Scientist: How does a helical binder grip a site where greasy side chains lie among charges and exposed backbone groups? It has to cover the first without leaving the others short of partners. Our target is the excisionase of transposon Tn916 from Negativicutes, possibly just one domain of it: MKEQSQKLPLNQRFTLTLKEASQYFHIGEKKLRKMAAEDPGAGFLIHNGRKVLIIREEFEQFLRQTSCI

The starting design is a 79-residue minibinder: SPELASRFIDRLADLMAEVPLSEAANRMALRAIRRLQAVRRGPREDSIRVTRELIEAARGTEDAPGIVQILQDYLRALQ

Folding the sequences together gives this model.
């Protein structure tokens, strides 16, 4: 019998909610919401009504480029 | 309706969070979300056309049967 699976660990999810991204990236949820509001068309964002999702790998790449590391 | 599209976009997002999809399948799901969002406030006929296109693309995508099923359910709901 198959068992109902739970959600993947955060590091294996393709998309994260703002709360999950806050936990994964150690960035405040308020700051993430501000970033999303300032550039709603950013490639790492998915908007679905009031919900905002972050594409984990795209945001990781964005952070690397923004930090100039 | 925008609400109907939002429900099926949520199912695609849930699939990406619950199942360890291949990279190609994750990219296909993302493509589906973006295309469905782009047409959701326009004529229903556009949503039907785009959903049919996405089903064909998903059938050609390795390990994407969950995406095909969600899109087929959406197409049925649109008609």
């Amino acid at each position: 019998m198959k068992e109902q699976s739970q959600k993947l660990p955060l590091n294996q999810r393709f998309t994260l909610t703002l709360k999950e991204a806050s936990q994964y990236f150690h960035i405040g949820e308020k700051k993430l919401r501000k970033m999303a509001a300032e550039d709603p068309g950013a490639g790492f964002l998915i908007h679905n009504g009031r919900k905002v999702l972050i594409i984990r790998e795209e945001f990781e790449q964005f952070l690397r480029q923004t930090s100039c590391i | 309706s925008p609400e109907l599209a939002s429900r099926f976009i949520d199912r695609l997002a849930d699939l990406m969070a619950e199942v360890p999809l291949s990279e190609a399948a994750n990219r296909m799901a993302l493509r589906a979300i973006r295309r469905l969002q782009a047409v959701r406030r326009g004529p229903r006929e556009d949503s039907i056309r785009v959903t049919r296109e996405l089903i064909e693309a998903a059938r050609g995508t390795e390990d994407a049967p969950g995406i095909v099923q969600i899109l087929q359910d959406y197409l049925r709901a649109l008609q």

Colleague: Every structure and binding verdict here is a prediction about the interface, with no experiment behind it. The binder's first helix meets target Phe14, Thr15, Asn48 and Lys51, the following loop rests against target Leu8, and its second helix covers target Phe14, Ile46 and Ile55. Each step mutates the template, meaning the best binder so far.

Scientist: Does the variant with Ile9→Val and Met16→Gln bind more tightly than the starting design?

Colleague: Yes, more tightly in the prediction, and it becomes the template. Both mutations are in the first helix. The smaller Val9 still lies against target Asn48, while Gln16 keeps methionine's contact with target Phe14 but gives up Thr15. This step alone cannot tell us which mutation helps.

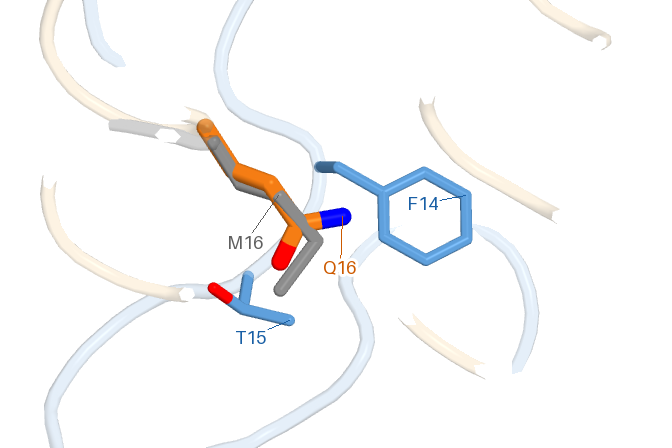
Met16→Gln beside target Phe14 and Thr15, with the old side chain gray, the new one orange and target residues blue. The close-ups each come from a single predicted structure, whose polar contacts are dashed; a bond that most other predictions lack is treated as absent in the text.

Scientist: Could Pro20→Ile with Asn26→Val give the binder a tighter hold?

Colleague: No, a far looser predicted hold. In the loop, Ile20 keeps target Leu8 and adds Gln12; in the second helix, Val26 still meets target Phe14. Binder Gln16 gains backbone hydrogen bonds, but Leu30 loses target Ile46 and Arg34 loses its bond to target Gly43. Perhaps proline's rigidity helps position the second helix, though either mutation could be responsible.

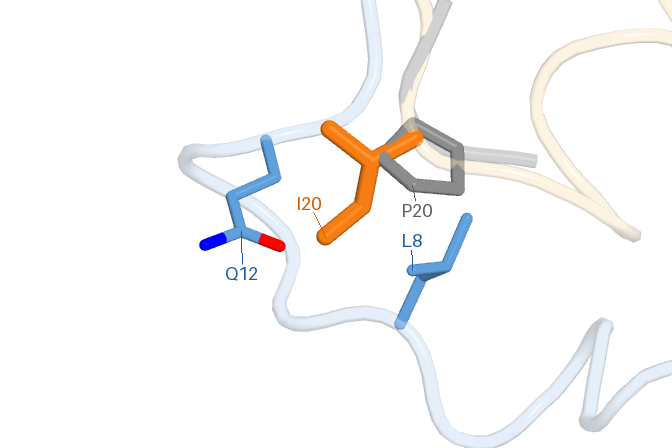
Pro20→Ile with target Leu8 and Gln12.

Scientist: Give me a verdict on Gln16→Leu: tighter, looser or the same?

Colleague: About the same, as modelled, so Gln16 stays. Both side chains lean on target Phe14, which suggests that glutamine's polar amide is not essential there.

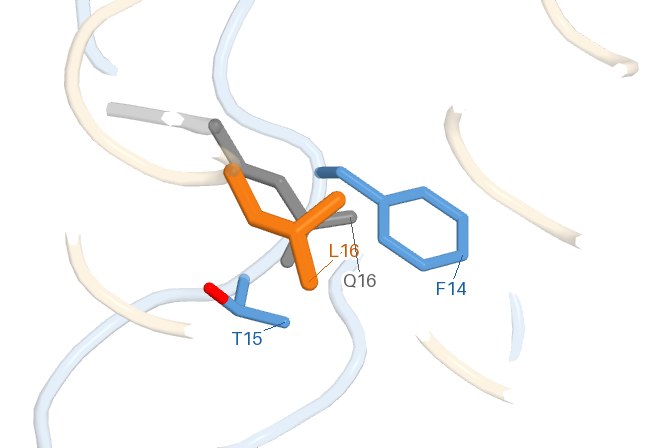
Gln16→Leu with target Phe14 and Thr15.

Scientist: Tell me whether Val9→Gln with Ala17→Asp raises binding.

Colleague: It doesn't; predicted binding falls sharply. Gln9 only grazes target Asn48 and its neighbours. Binder Ala17, in the first helix, shares a backbone hydrogen bond with target Leu8; Asp17 instead contacts target Lys7 and forms a salt bridge with Arg13. The binder shifts, losing contacts from its Pro20, Leu30 and Gln37. The new charge pair apparently cannot make up for that disturbance.

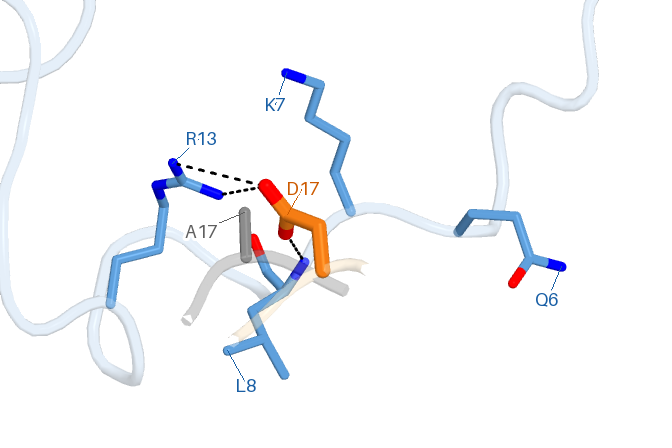
Ala17→Asp with target Gln6, Lys7, Leu8 and Arg13, the old binder superimposed on the new pose.

Scientist: Does the Gln16→Met variant bind more tightly than the template?

Colleague: No, less tightly by prediction. Methionine keeps target Phe14 and regains Thr15, so extra contact is no guarantee of improvement. Because Val9 remains, this reversal isolates position 16 and favors glutamine over methionine, although the contacts don't explain why.

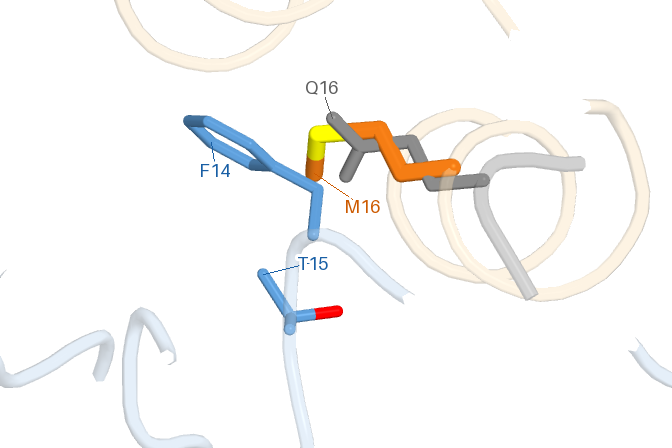
Gln16→Met with target Phe14 and Thr15.

Scientist: Could Gln16→Asn with Glu18→Asp tighten the hold?

Colleague: No, the modelled hold is much looser. Each mutation shortens a first-helix side chain by one carbon. Asn16 stays against target Phe14 and adds a hydrogen bond to its backbone, while Asp18, like glutamate, only skims the target loop around Gln6 and Lys7. Target Ile46 trades binder Leu30 for Ile33, which may signal a less favorable seating of the second helix.

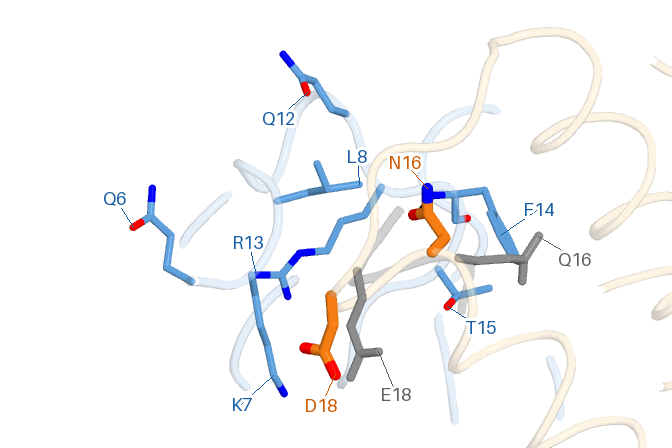
Gln16→Asn and Glu18→Asp with target residues including Gln6, Lys7, Phe14 and Thr15.

Scientist: What is the verdict on Asp10→Pro with Glu18→Gln: tighter, looser or the same?

Colleague: Far looser in the prediction, which cannot place the binder reliably. In the template, Asp10 hydrogen-bonds to target Asn48 and pairs with Lys51, whereas binder Glu18 is peripheral. Proline lacks both the charge and the backbone hydrogen that a helix needs, so it is the likelier cause, though it isn't tested alone.

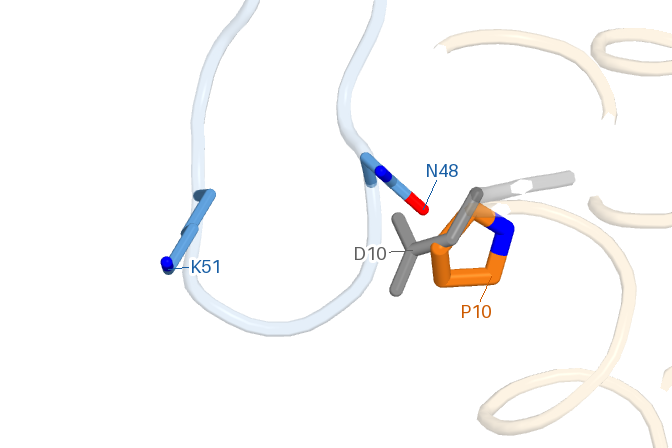
Asp10→Pro with target Asn48 and Lys51.

Scientist: Say whether Glu23→Arg raises binding.

Colleague: It does, as computed, and Arg23 joins the template. Neither side chain at this second-helix position makes a persistent target contact in this comparison, so the reason is uncertain. Target Glu57 lies nearby, and swapping a negative charge for a positive one plausibly turns repulsion into attraction.

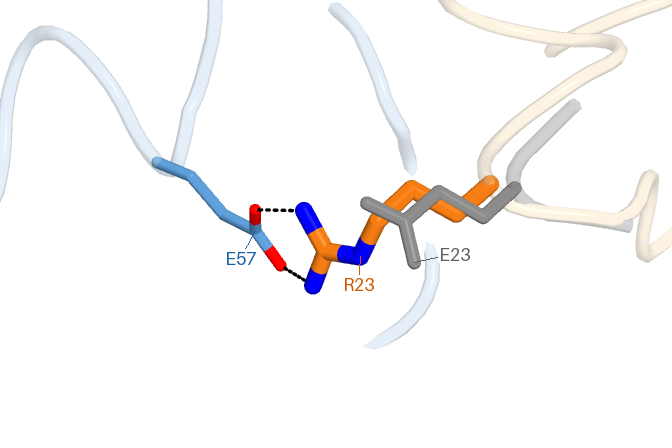
Glu23→Arg with target Glu57.

Scientist: Does a variant carrying Ser6→Thr and Arg23→Tyr bind more tightly than this template?

Colleague: No, it is predicted to bind less tightly. In the first helix, Thr6 keeps the backbone hydrogen bond to target Asn48, but serine's side-chain bond gives way to simple packing. Tyr23 merely brushes target Glu57 and carries no positive charge. Either loss could matter.

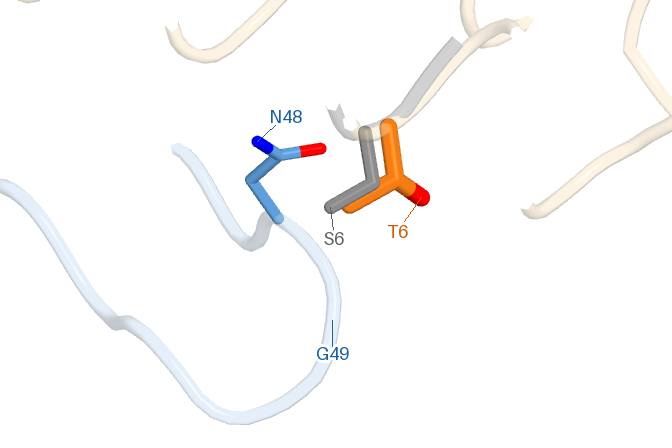
Ser6→Thr with target Asn48 and Gly49.

Scientist: Could Val19→Thr give a tighter hold?

Colleague: No, a looser hold is expected. Both versions of this loop residue make only glancing contact with target Leu8, so the interface offers little explanation. Replacing a methyl group with a hydroxyl might unsettle the binder's own loop.

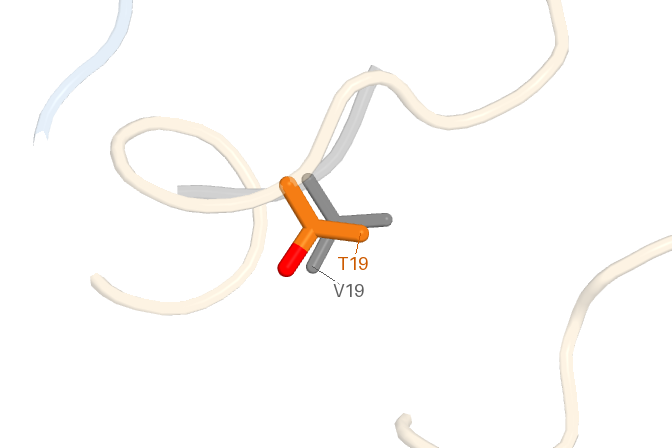
Val19→Thr, with no target residue near enough to be drawn.

Scientist: And Asp10→Pro with Ala17→Val: tighter, looser or the same?

Colleague: Much looser by prediction, with no trustworthy bound arrangement. The aspartate that engages target Asn48 and Lys51 is gone, and a branched residue replaces the alanine whose backbone bonds to target Leu8. Both Pro10 variants behave alike, which points toward helix disruption, but Val17 may contribute.

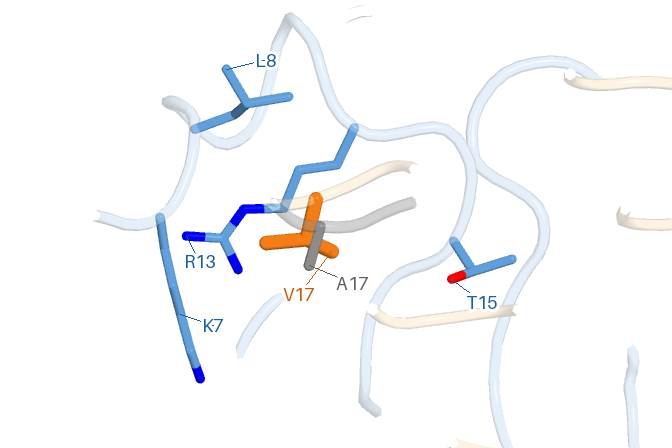
Ala17→Val with target Lys7, Leu8, Arg13 and Thr15.

Scientist: Does Arg34→Val raise binding?

Colleague: It doesn't; it greatly lowers computed binding. Arg34 reaches from the second helix to hydrogen-bond with the backbone of target Gly43 and Leu45. Valine is short, has no side-chain donor and finds no lasting contact. As the only mutation, it suggests that this stretch of target backbone needs a long hydrogen-bond donor.

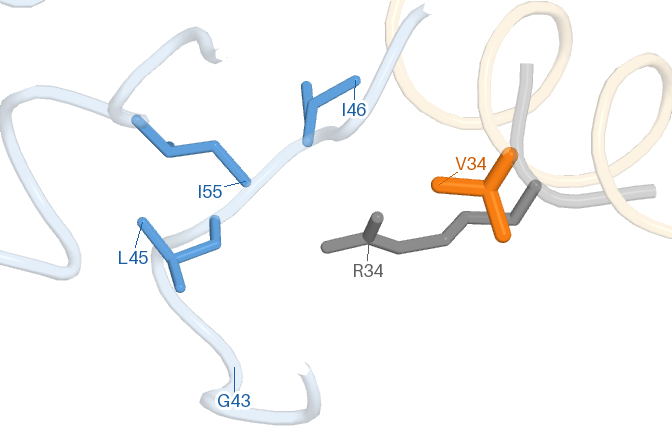
Arg34→Val with target Gly43, Leu45, Ile46 and Ile55.

Scientist: Does the variant with Ala13→Leu and Asp14→Glu bind more tightly than the template?

Colleague: Yes, more tightly as modelled, and both first-helix mutations are carried forward. Binder Ala13 scarcely reaches target Leu53, while Leu13 settles against it, and binder Ala17 gains contact with target Lys7. Neither acid at binder position 14 engages the target consistently. Better hydrophobic coverage is the natural explanation, but the two mutations are not separated.

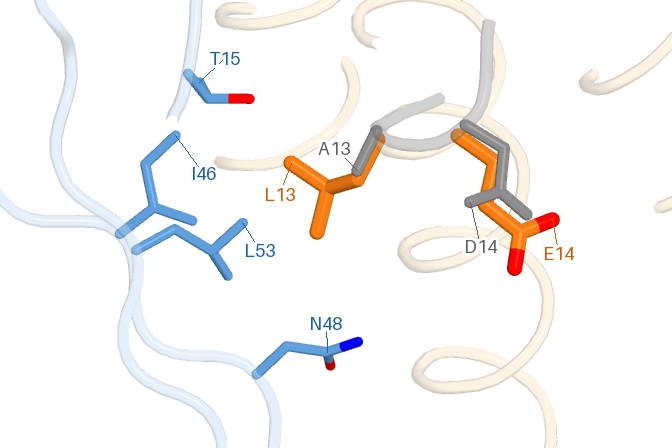
Ala13→Leu and Asp14→Glu with target Thr15, Ile46, Asn48 and Leu53.

Scientist: Could Glu18→Tyr with Leu30→Gly strengthen the hold?

Colleague: No, the predicted hold is far looser. Tyr18 lies against target Ser5, Gln6 and Lys7, which glutamate only grazes. But Leu30 spans the hydrophobic patch of target Phe14, Ile46 and Ile55, and glycine retains just a trace of the Phe14 contact. Uncovering that patch, and perhaps destabilizing the helix, probably outweighs anything tyrosine adds.

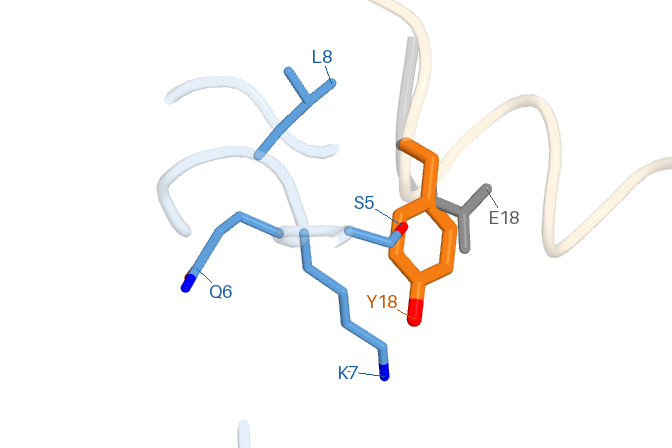
Glu18→Tyr with target Ser5, Gln6, Lys7 and Leu8.

Scientist: Your verdict on Gln16→Lys with Arg27→Leu: tighter, looser or the same?

Colleague: Far looser, as computed, and the binder's placement is too uncertain to read new contacts. In the template, Gln16 meets target Phe14, and Arg27 in the second helix forms a salt bridge with target Glu58. Leucine cannot make that bridge, and lysine brings positive charge near target Arg13. Either could hurt.

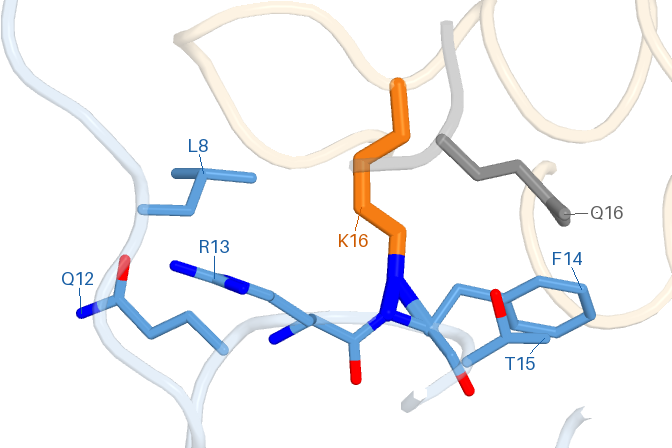
Gln16→Lys with target Leu8, Gln12, Arg13, Phe14 and Thr15.

Scientist: Say whether Ala17→Trp raises binding.

Colleague: It doesn't; modelled binding drops steeply. Tryptophan keeps alanine's contacts with target Lys7 and Arg13 and the backbone bond to Leu8. It even reaches target Leu53 and hydrogen-bonds to Thr15, so the contacts alone don't explain the drop. The large ring may be hard to accommodate where the two backbones come so close.

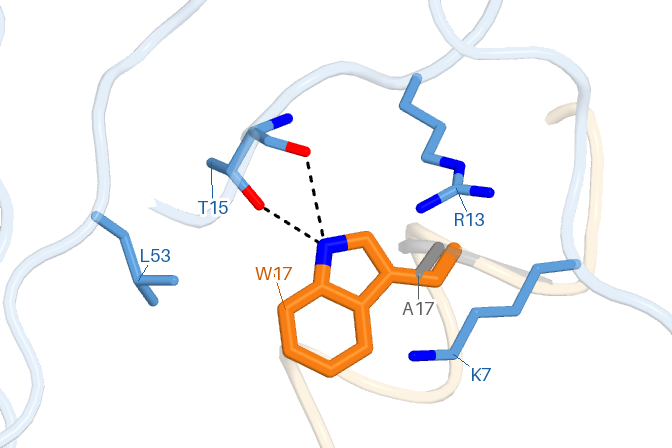
Ala17→Trp with target Lys7, Arg13, Thr15 and Leu53.

Scientist: Does the Gln37→Tyr variant bind more tightly than the template?

Colleague: No, about as tightly in the prediction, so Gln37 stays. This second-helix glutamine hydrogen-bonds to the backbone of target His47. Tyrosine lies along target His47, Asn48 and Gly49 and bonds to the Gly49 backbone instead, while binder Arg34 picks up a bond to target Leu45. It looks like an even trade.

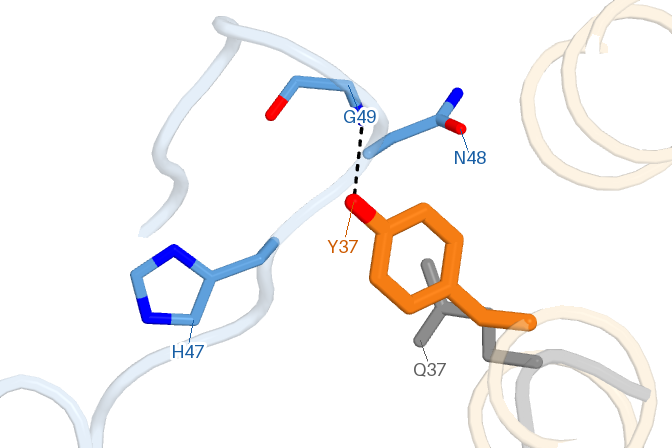
Gln37→Tyr with target His47, Asn48 and Gly49.

Scientist: Could Asp10→Phe with Leu13→Tyr give a tighter hold?

Colleague: No, a looser one is predicted. Tyr13 keeps target Leu53, extends over target Thr15, Leu16 and Thr17, and hydrogen-bonds to target Glu20. Binder Gln16 and Ile33 gain contacts too. Phe10, however, hardly meets target Asn48 and forfeits aspartate's hydrogen bond and its salt bridge to target Lys51. That polar loss may dominate, though tyrosine's own effect is unknown.

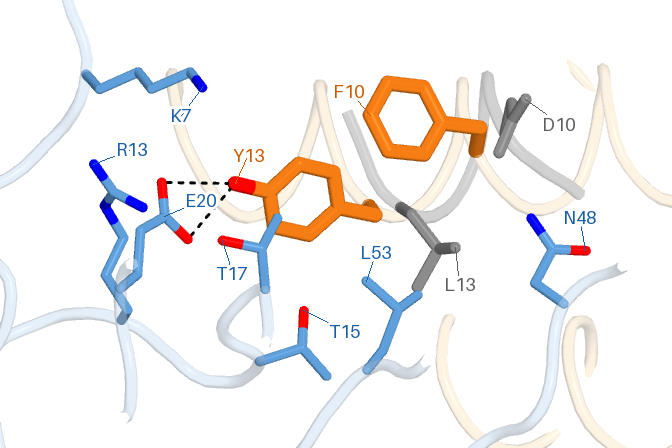
Leu13→Tyr and Asp10→Phe with target residues including Thr15, Thr17, Glu20, Asn48 and Leu53.

Scientist: What about Gln16→Arg: tighter, looser or the same?

Colleague: Much looser, by prediction. Arginine touches target Phe14 as glutamine does, but binder Ala17 loses its packing against target Lys7 and Arg13, and binder Leu30 loses target Ile46. A long, positive side chain beside this basic target loop may push neighbouring contacts apart.

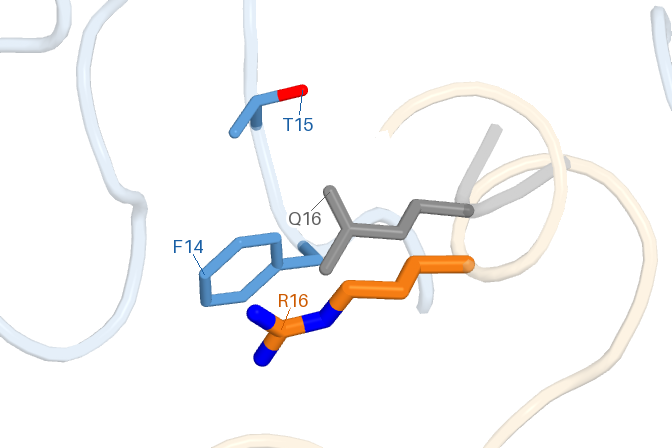
Gln16→Arg with target Phe14 and Thr15.

Scientist: Which design comes out best overall?

Colleague: The one carrying Ile9→Val, Ala13→Leu, Asp14→Glu, Met16→Gln and Glu23→Arg. Its predicted binding is far better than the starting design's, and its interface is modelled with confidence. In this complex, binder Arg23 does form a salt bridge with target Glu57, supporting the earlier charge argument. Its sequence is: SPELASRFVDRLLELQAEVPLSRAANRMALRAIRRLQAVRRGPREDSIRVTRELIEAARGTEDAPGIVQILQDYLRALQ

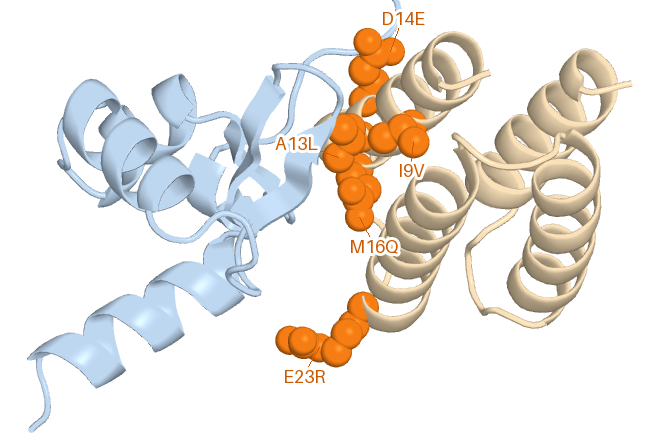
The whole final complex, with the target pale blue, the binder pale orange and side chains that differ from the start as orange spheres.

Scientist: So what does this target want from a binder?

Colleague: The predictions favor a hydrophobic centre with polar anchors around it. Binder Leu30 covers target Phe14, Ile46 and Ile55, binder Leu13 covers target Leu53, and binder Pro20 rests on target Leu8. Binder Ser6 and Asp10 hydrogen-bond to target Asn48, with the aspartate also pairing with target Lys51, while binder Arg23 and Arg27 complement target Glu57 and Glu58. Apart from Arg23, support for those choices comes from contacts and paired mutations, so their individual weights are uncertain.

Single mutations speak more directly. On the binder, the predictions favor a long donor such as arginine at 34, glutamine or leucine over methionine or arginine at 16, small alanine over tryptophan at 17, and valine over threonine at 19. Position 37 accepts glutamine or tyrosine, each able to bond to the target backbone. The modelled results argue against proline at 10, glycine at 30, and adding contacts at the expense of the anchors already in place.